The target is a bacterial hydrolase, with this sequence: MPRTTLVLLPGLINTRRVFEHQIEALSDIADCIVPEPWHHETMGAMAEAALAMAPPTFALGGFSMGGYVAFEMLRRASHRVERLALIDTQAVPDSAESTKRRRALLDQAKVGRFRGVQRTLLPQLVHQRHIDDAAIAQPIFDMAQEIGADGFVREQRAIIDRADSRHLLVDIDVPTVVIVGRQDQVTPLPRSQEMAADIANSRLVVLEECGHMSPLERPAEVTEALRRWLSQ

We start from a minibinder of 74 residues: MDLVVMEAVAIIGNEDISDEEKRKQIEELAKKYPEYAKEINDLFDKIMKAGFKNLSELYNFLLKISGGKFKVFP

In silico complex, binder last:
Amino acid sequence: MPRTTLVLLPGLINTRRVFEHQIEALSDIADCIVPEPWHHETMGAMAEAALAMAPPTFALGGFSMGGYVAFEMLRRASHRVERLALIDTQAVPDSAESTKRRRALLDQAKVGRFRGVQRTLLPQLVHQRHIDDAAIAQPIFDMAQEIGADGFVREQRAIIDRADSRHLLVDIDVPTVVIVGRQDQVTPLPRSQEMAADIANSRLVVLEECGHMSPLERPAEVTEALRRWLSQ
Amino acid sequence: MDLVVMEAVAIIGNEDISDEEKRKQIEELAKKYPEYAKEINDLFDKIMKAGFKNLSELYNFLLKISGGKFKVFP
Repeated sequence: MPRTTLVLLPGLINTRRVFEHQIEALSDIADCIVPEPWHHETMGAMAEAALAMAPPTFALGGFSMGGYVAFEMLRRASHRVERLALIDTQAVPDSAESTKRRRALLDQAKVGRFRGVQRTLLPQLVHQRHIDDAAIAQPIFDMAQEIGADGFVREQRAIIDRADSRHLLVDIDVPTVVIVGRQDQVTPLPRSQEMAADIANSRLVVLEECGHMSPLERPAEVTEALRRWLSQ
Repeated sequence: MDLVVMEAVAIIGNEDISDEEKRKQIEELAKKYPEYAKEINDLFDKIMKAGFKNLSELYNFLLKISGGKFKVFP
């Protein structure tokens, strides 16, 4: 029957608002479910909660941290996933340097500096031309405030402890789209190129003048990539 | 150095505290990292004196003083 359920996993300190343009635009062909990972502090708990919300089979999209949750869902229940979208994400675990930087941000958030942490993050989350674009920046700040420092800490712990997911890529045989902003400084283009190279039934979509926050920075282009992917 | 700069910017960007409290926290940071104390205080003074209008100006300033090496994400 015609409508697909699309489970969309948001990124670090993101609510469903990160996907609001896609949810609205794709409502003609998909019923979107957006889990809330900030209530959990492990990828496993995030994955189990998302699987419990989902119907027996579904399309799965993961943005940034949400891609890490998606890999954990594939470890647990790959037979339930009909098609996969990997958006501004990566399959590698953190380097030691990345873990050190996450712990530094986590420490600052714990001592009441979470708003300052958010201001530190934004300029590198988006394309340089979008840093002062309130239509892009304000939702990012609003989502972070809604989730709060405690949610940030839980999500960061899960990210730090996540497993290497590179070995899963060759086993993914469903229609897959890999979407990345060319200027993504958080999960750079080579990470998406690696995933697309190892996933046999995949297409790589590189978005121009776009940083890490592609659903907000290039909403029409992300929507079109997802629409094409859902219609495959 | 990058981590010290990140901590300083987290203090300065905290909209929930006064400029006086930011100064106090910057002084404590300088005590925590005495070998960078001059750099920490100079950074704070330059940011507060410059009166940056937006995050883009602040970020470009941080890149300039770091020789392009300031990064939150490696």

All the structures and binding effects here are computed predictions, and none is an experimental finding.

Our first design makes the edit P74→Q, in the loop that ends the binder. The model cannot place the starting binder reliably, so we cannot say what the proline touches. The change is predicted to help binding. Q74 hydrogen-bonds to the backbone of target V186 and rests against target P188, so a flexible polar side chain may give the tail a foothold. We keep this edit.

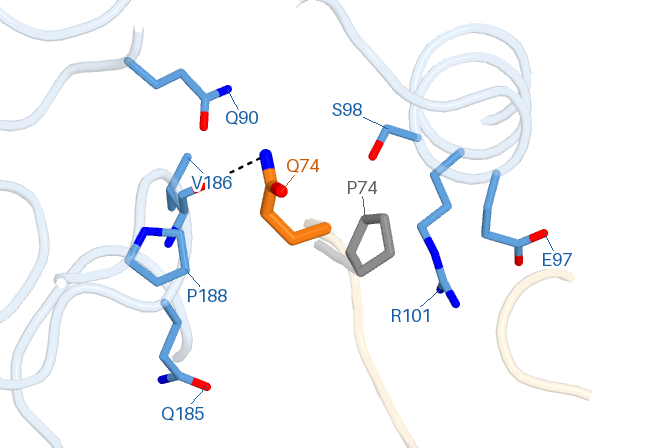
P74→Q, with the old side chain in gray, the new one in orange, and target residues including V186 and P188 in blue. These views use one predicted model apiece and draw its polar contacts as dashes; a bond that most other predictions lack is treated as absent in the text.

Next is M6→W, in the binder's first helix, where methionine leans on target L105. Our model estimates that this diminishes binding compared with the best design so far. The binder no longer settles into a dependable position, which leaves no contacts to interpret. Perhaps the rigid tryptophan ring is too bulky for the space. M6 stays.

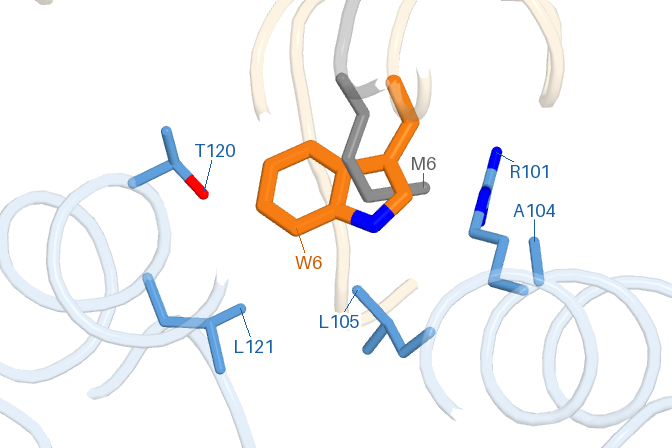
M6→W beside target R101, A104 and L105.

One turn along that helix, A10→V replaces an alanine that touches target Q108 and R113. With this edit, the binder ends up with far better predicted binding. Valine keeps those neighbors and also reaches target G116, V117 and T120, so its extra methyl groups probably fill a hollow that alanine leaves open.

The surroundings shift too. Binder G13 and E15 engage target R119 and binder M6 meets target R101, while binder E7 loses contacts with target Q108 and R113, and binder L55 leaves target F141. We carry V10 forward with Q74.

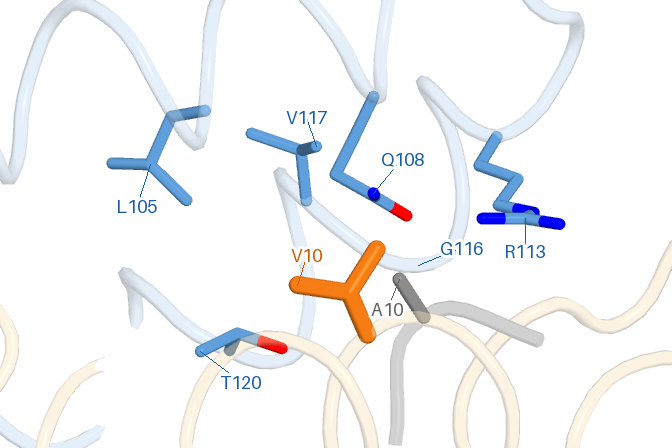
A10→V among target Q108, R113, G116, V117 and T120.

Now take G13→Q, at the end of the same helix, where the glycine backbone hydrogen-bonds to target R119. If we apply this edit, binding is expected to go up sharply. Q13 preserves that bond and lays its side chain against target G116 and R119. Binder E7 regains its packing with target Q108 and its salt bridge to target R113, although binder M6 leaves target R101, and binder Y59 and F70 lose hydrogen bonds to target Q124. The added packing is a likely reason for the gain, and glutamine may also steady the helix. Q13 joins V10 and Q74.

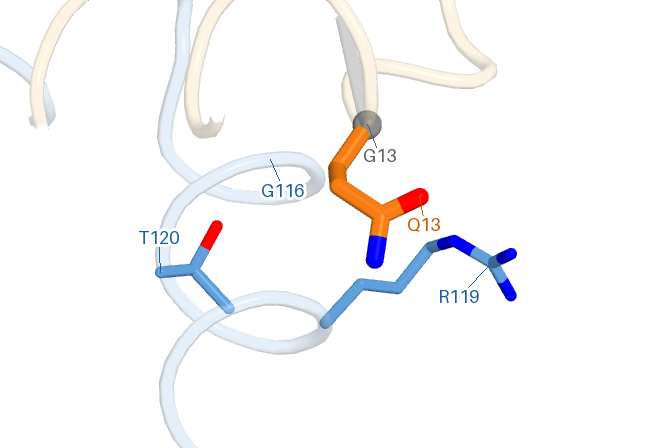
G13→Q with target G116, R119 and T120.

Near the start of the binder, D2→H replaces an aspartate that forms a salt bridge with target R101 but also lies close to the negative charge of target E97. This variant's predicted affinity roughly matches that of the best design so far. H2 makes no lasting contact with the target. Removing an attraction and a repulsion together may simply cancel out. We stay with D2.

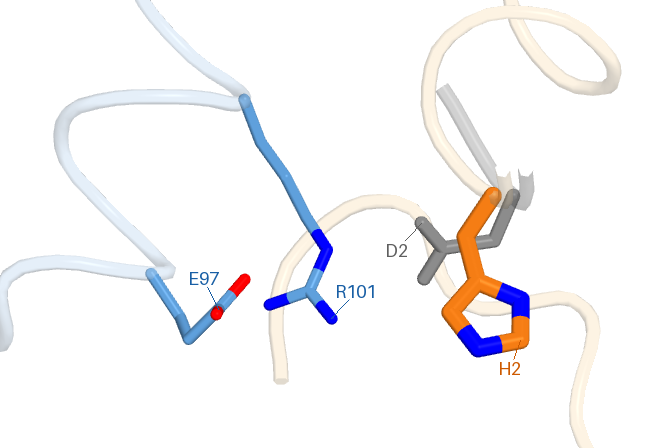
D2→H near target E97 and R101.

Next door, L3→W changes a first-helix leucine that lies against target R101. In our computational screen, the edit is predicted to weaken binding. The tryptophan contacts target K100 instead, and binder E7 loses its hydrogen bond to target Q108 and its salt bridge to target R113. The larger ring may nudge the helix out of its preferred seat, so we retain L3.

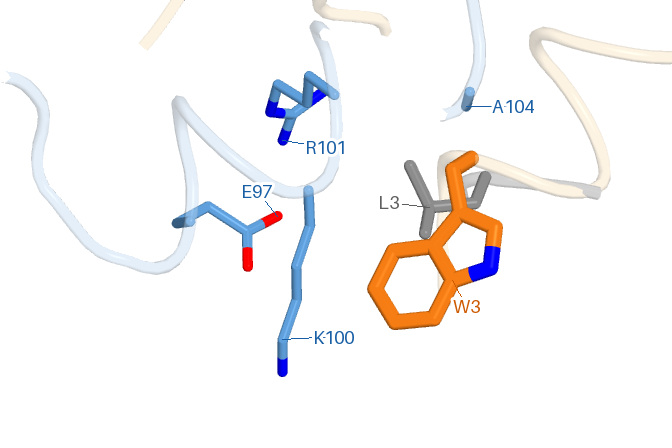
L3→W alongside target E97, K100, R101 and A104.

In the loop after the binder's first helix, E15→P replaces a glutamate that both touches target R119 and forms a salt bridge with it. The change is predicted to be about neutral for binding. Proline nestles against target R115 and R119 without a salt bridge, and binder E7 again loses its polar links. New packing or a stiffer loop might offset those losses. The edit is not carried forward.

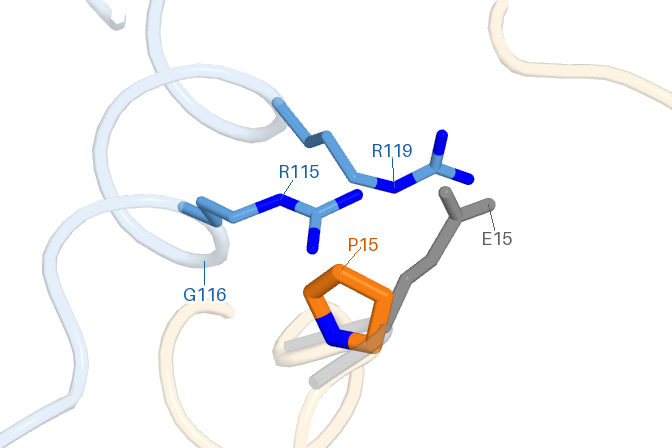
E15→P with target R115, G116 and R119.

Back in the first helix, V10→L lengthens the side chain that sits among target Q108, R113, G116, V117 and T120. Our model estimates that this greatly diminishes binding. Leucine still touches target Q108, G116 and V117, but loses R113 and T120. Binder Q13 gives up its packing with target G116 and its backbone bond to target R119, and binder L55 also parts from R119. New contacts, from binder M6 to target A104 and from binder E15 to target R115, apparently cannot compensate. The hollow seems sized for valine, with alanine underfilling it and leucine displacing the neighbors. V10 stays.

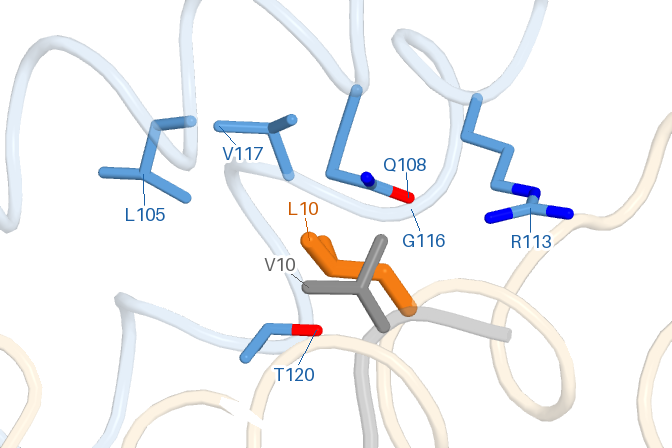
V10→L among target Q108, R113, G116, V117 and T120.

With M6→I we revisit the binder methionine that contacts target L105. Here the binder ends up binding about as well as before, according to the model. Isoleucine touches target R101 instead, plausibly trading one modest contact for another. Set beside the tryptophan result, this suggests that the position accepts medium-sized hydrophobic side chains. We continue with M6.

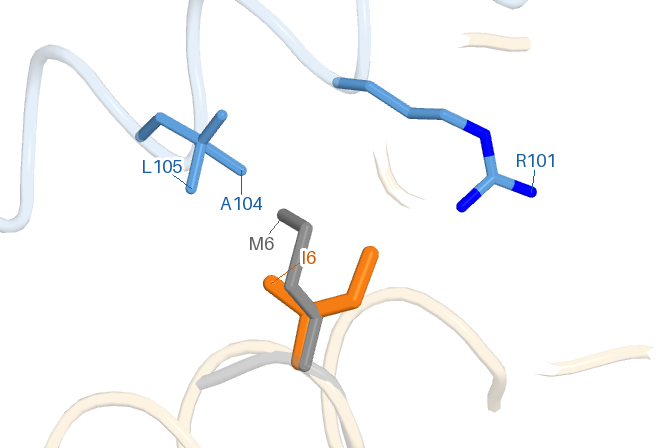
M6→I beside target R101, A104 and L105.

The edit N54→K lies in the loop before the binder's fourth helix, where asparagine touches target D132. If we make it, predicted binding stays essentially flat. Lysine also touches D132, but no salt bridge appears despite the opposite charges. Binder L55 shifts from target R119 to target P123 and I131, and binder Q13 loses its backbone bond to R119. These gains and losses may balance, and N54 remains.

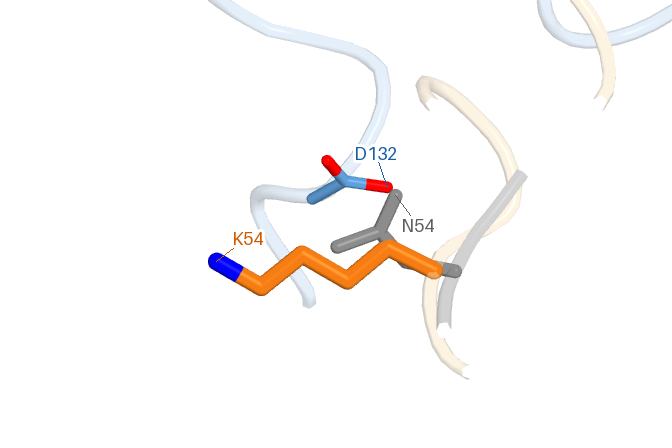
N54→K next to target D132.

Just past the binder's first helix, N14→Q extends a loop asparagine that hydrogen-bonds to the backbone of target G112. The variant's computed affinity is on a par with the best design so far. Glutamine exchanges that bond for contact with target R113. Binder E7 loses its polar links but meets target A104, binder M6 reaches target R101, and binder E15 replaces binder D16 against target R115. This looks like an even trade, and we keep N14.

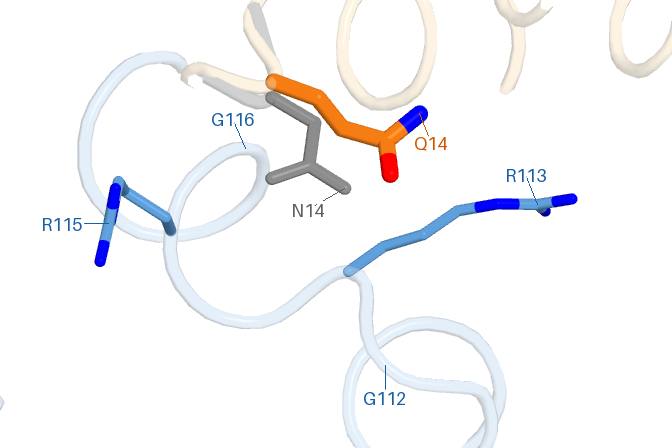
N14→Q with target G112, R113, R115 and G116.

Now E7→Q removes the charge from the first-helix glutamate, which rests on target Q108, hydrogen-bonds to it, and forms a salt bridge with target R113. Our screen predicts that binding is left much the same. Q7 keeps only the packing against Q108. So those polar links seem to add little, and their loss alone probably does not explain the result for L3→W. We leave E7 in place.

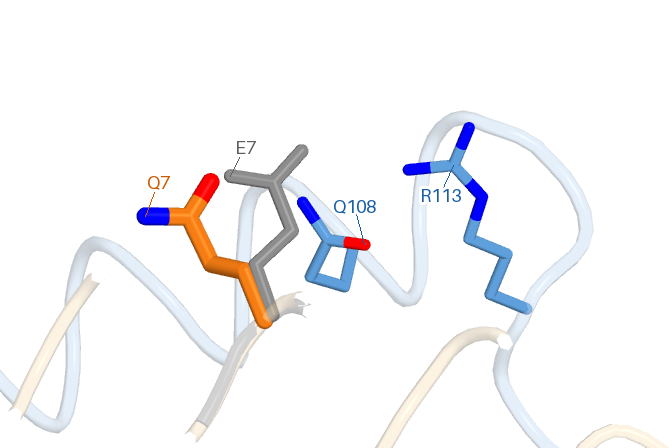
E7→Q facing target Q108 and R113.

At the binder's tail, Q74→V replaces the glutamine that hydrogen-bonds to the backbone of target V186. The change is modelled as roughly neutral for binding. Valine lies against target E97, S98 and R101, and its backbone hydrogen-bonds to S98, while binder D2 loses its salt bridge to R101. The tail appears to find another, comparable resting place. We hold on to Q74.

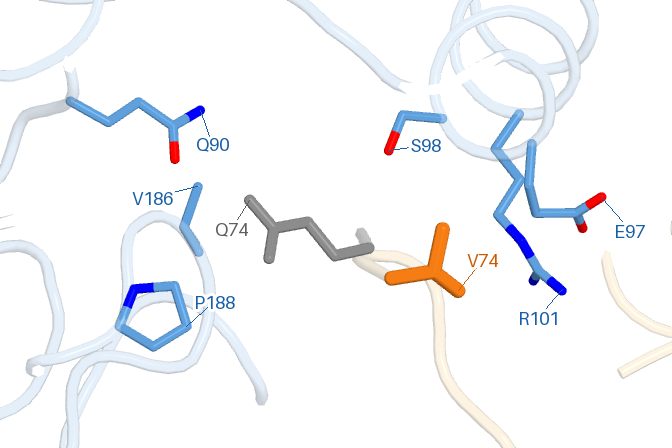
Q74→V with target E97, S98, R101 and V186.

At the same position, Q74→A swaps the side chain bonded to target V186 for a methyl group. Our model estimates no real change in binding. Alanine touches target E97 and S98, and binder V72 loses its packing against target Q124. Since glutamine, valine and alanine fare alike, the earlier gain may owe more to removing proline's backbone constraint than to any particular hydrogen bond. Q74 stays.

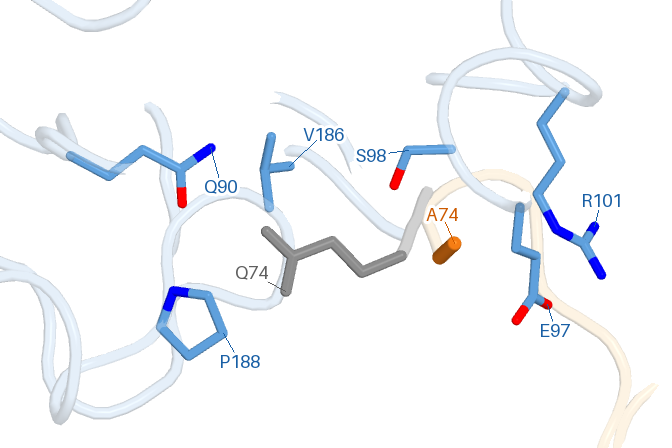
Q74→A with target E97, S98, V186 and P188.

In the binder's fourth helix, L55→K replaces a leucine that sits against target R119 and L122, with its backbone hydrogen-bonded to target D132. With this edit, the binder ends up with worse predicted binding. Lysine keeps the L122 contact and the backbone bond, and exchanges target R119 for F141. Binder Y59 gains contact with target I131, but binder E7 loses its polar links and binder Q13 leaves target G116. Putting a charge among hydrophobic residues is probably costly, and we retain L55.

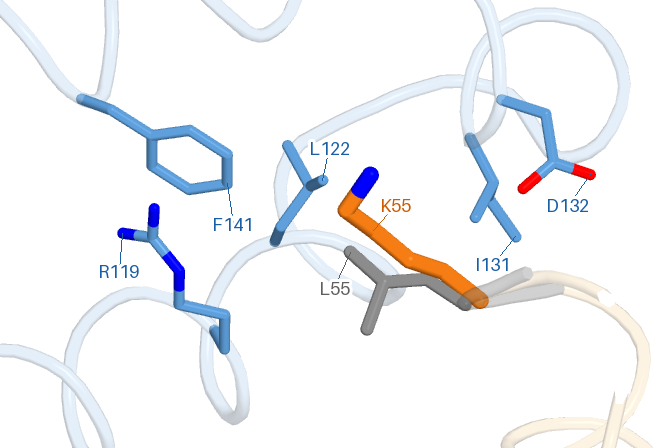
L55→K among target R119, L122, D132 and F141.

Returning to the loop after the first helix, E15→D shortens the binder glutamate that touches target R119 and pairs with its charge. If we apply this edit, binding is expected to stay about level. Aspartate still touches R119 and forms salt bridges with both target R115 and R119. The added bridge brings no clear benefit, perhaps because water competes for these charges. We keep E15.

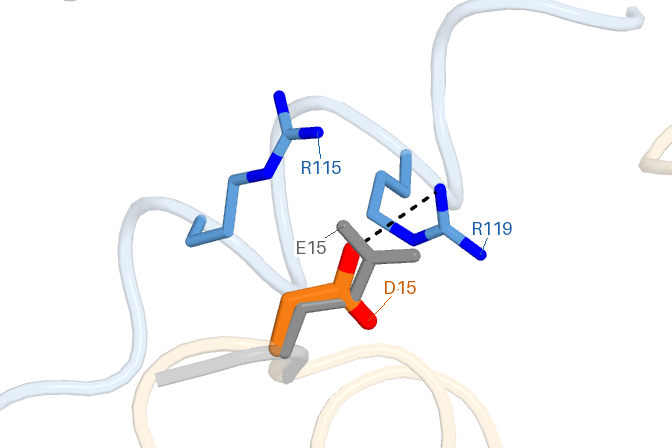
E15→D near target R115 and R119.

The best design overall is A10→V/G13→Q/P74→Q. The model is confident about its interface and predicts far better binding than for the starting design. Here is its sequence: MDLVVMEAVVIIQNEDISDEEKRKQIEELAKKYPEYAKEINDLFDKIMKAGFKNLSELYNFLLKISGGKFKVFQ

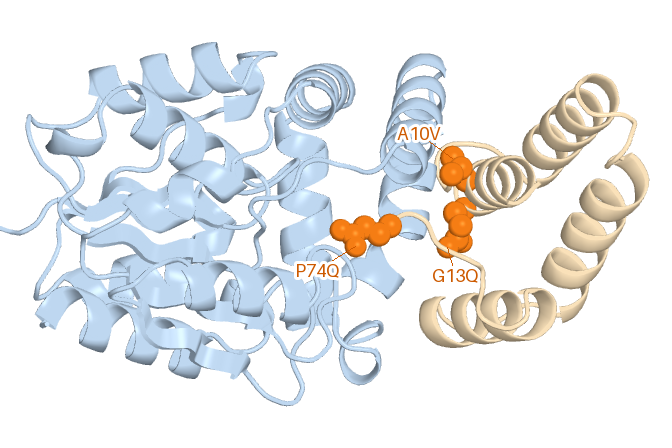
The whole final complex, with the target in pale blue, the binder in pale orange, and the side chains from A10→V/G13→Q/P74→Q as orange spheres.

So what does this target want from a binder? Above all, the predictions favor a close fit between the binder's first helix and the target surface from Q108 to T120. That means a compact, branched valine at binder position 10, and glutamine rather than glycine at 13 to cover target G116 and R119. They also favor hydrophobic leucine at binder position 55, against target R119 and L122, and medium-sized hydrophobic side chains at 3 and 6. At position 74, glutamine, valine and alanine serve about equally. Binder S56, Y59, N60, V72 and F73 extend the modelled interface, but no edit tests what they need.

The predictions disfavor tryptophan at binder positions 3 and 6, alanine or leucine at 10, lysine at 55 and proline at 74. They are largely indifferent to the edits tried at the polar positions 2, 7, 14, 15 and 54, which suggests that side chains of the proper size matter more on this surface than extra salt bridges.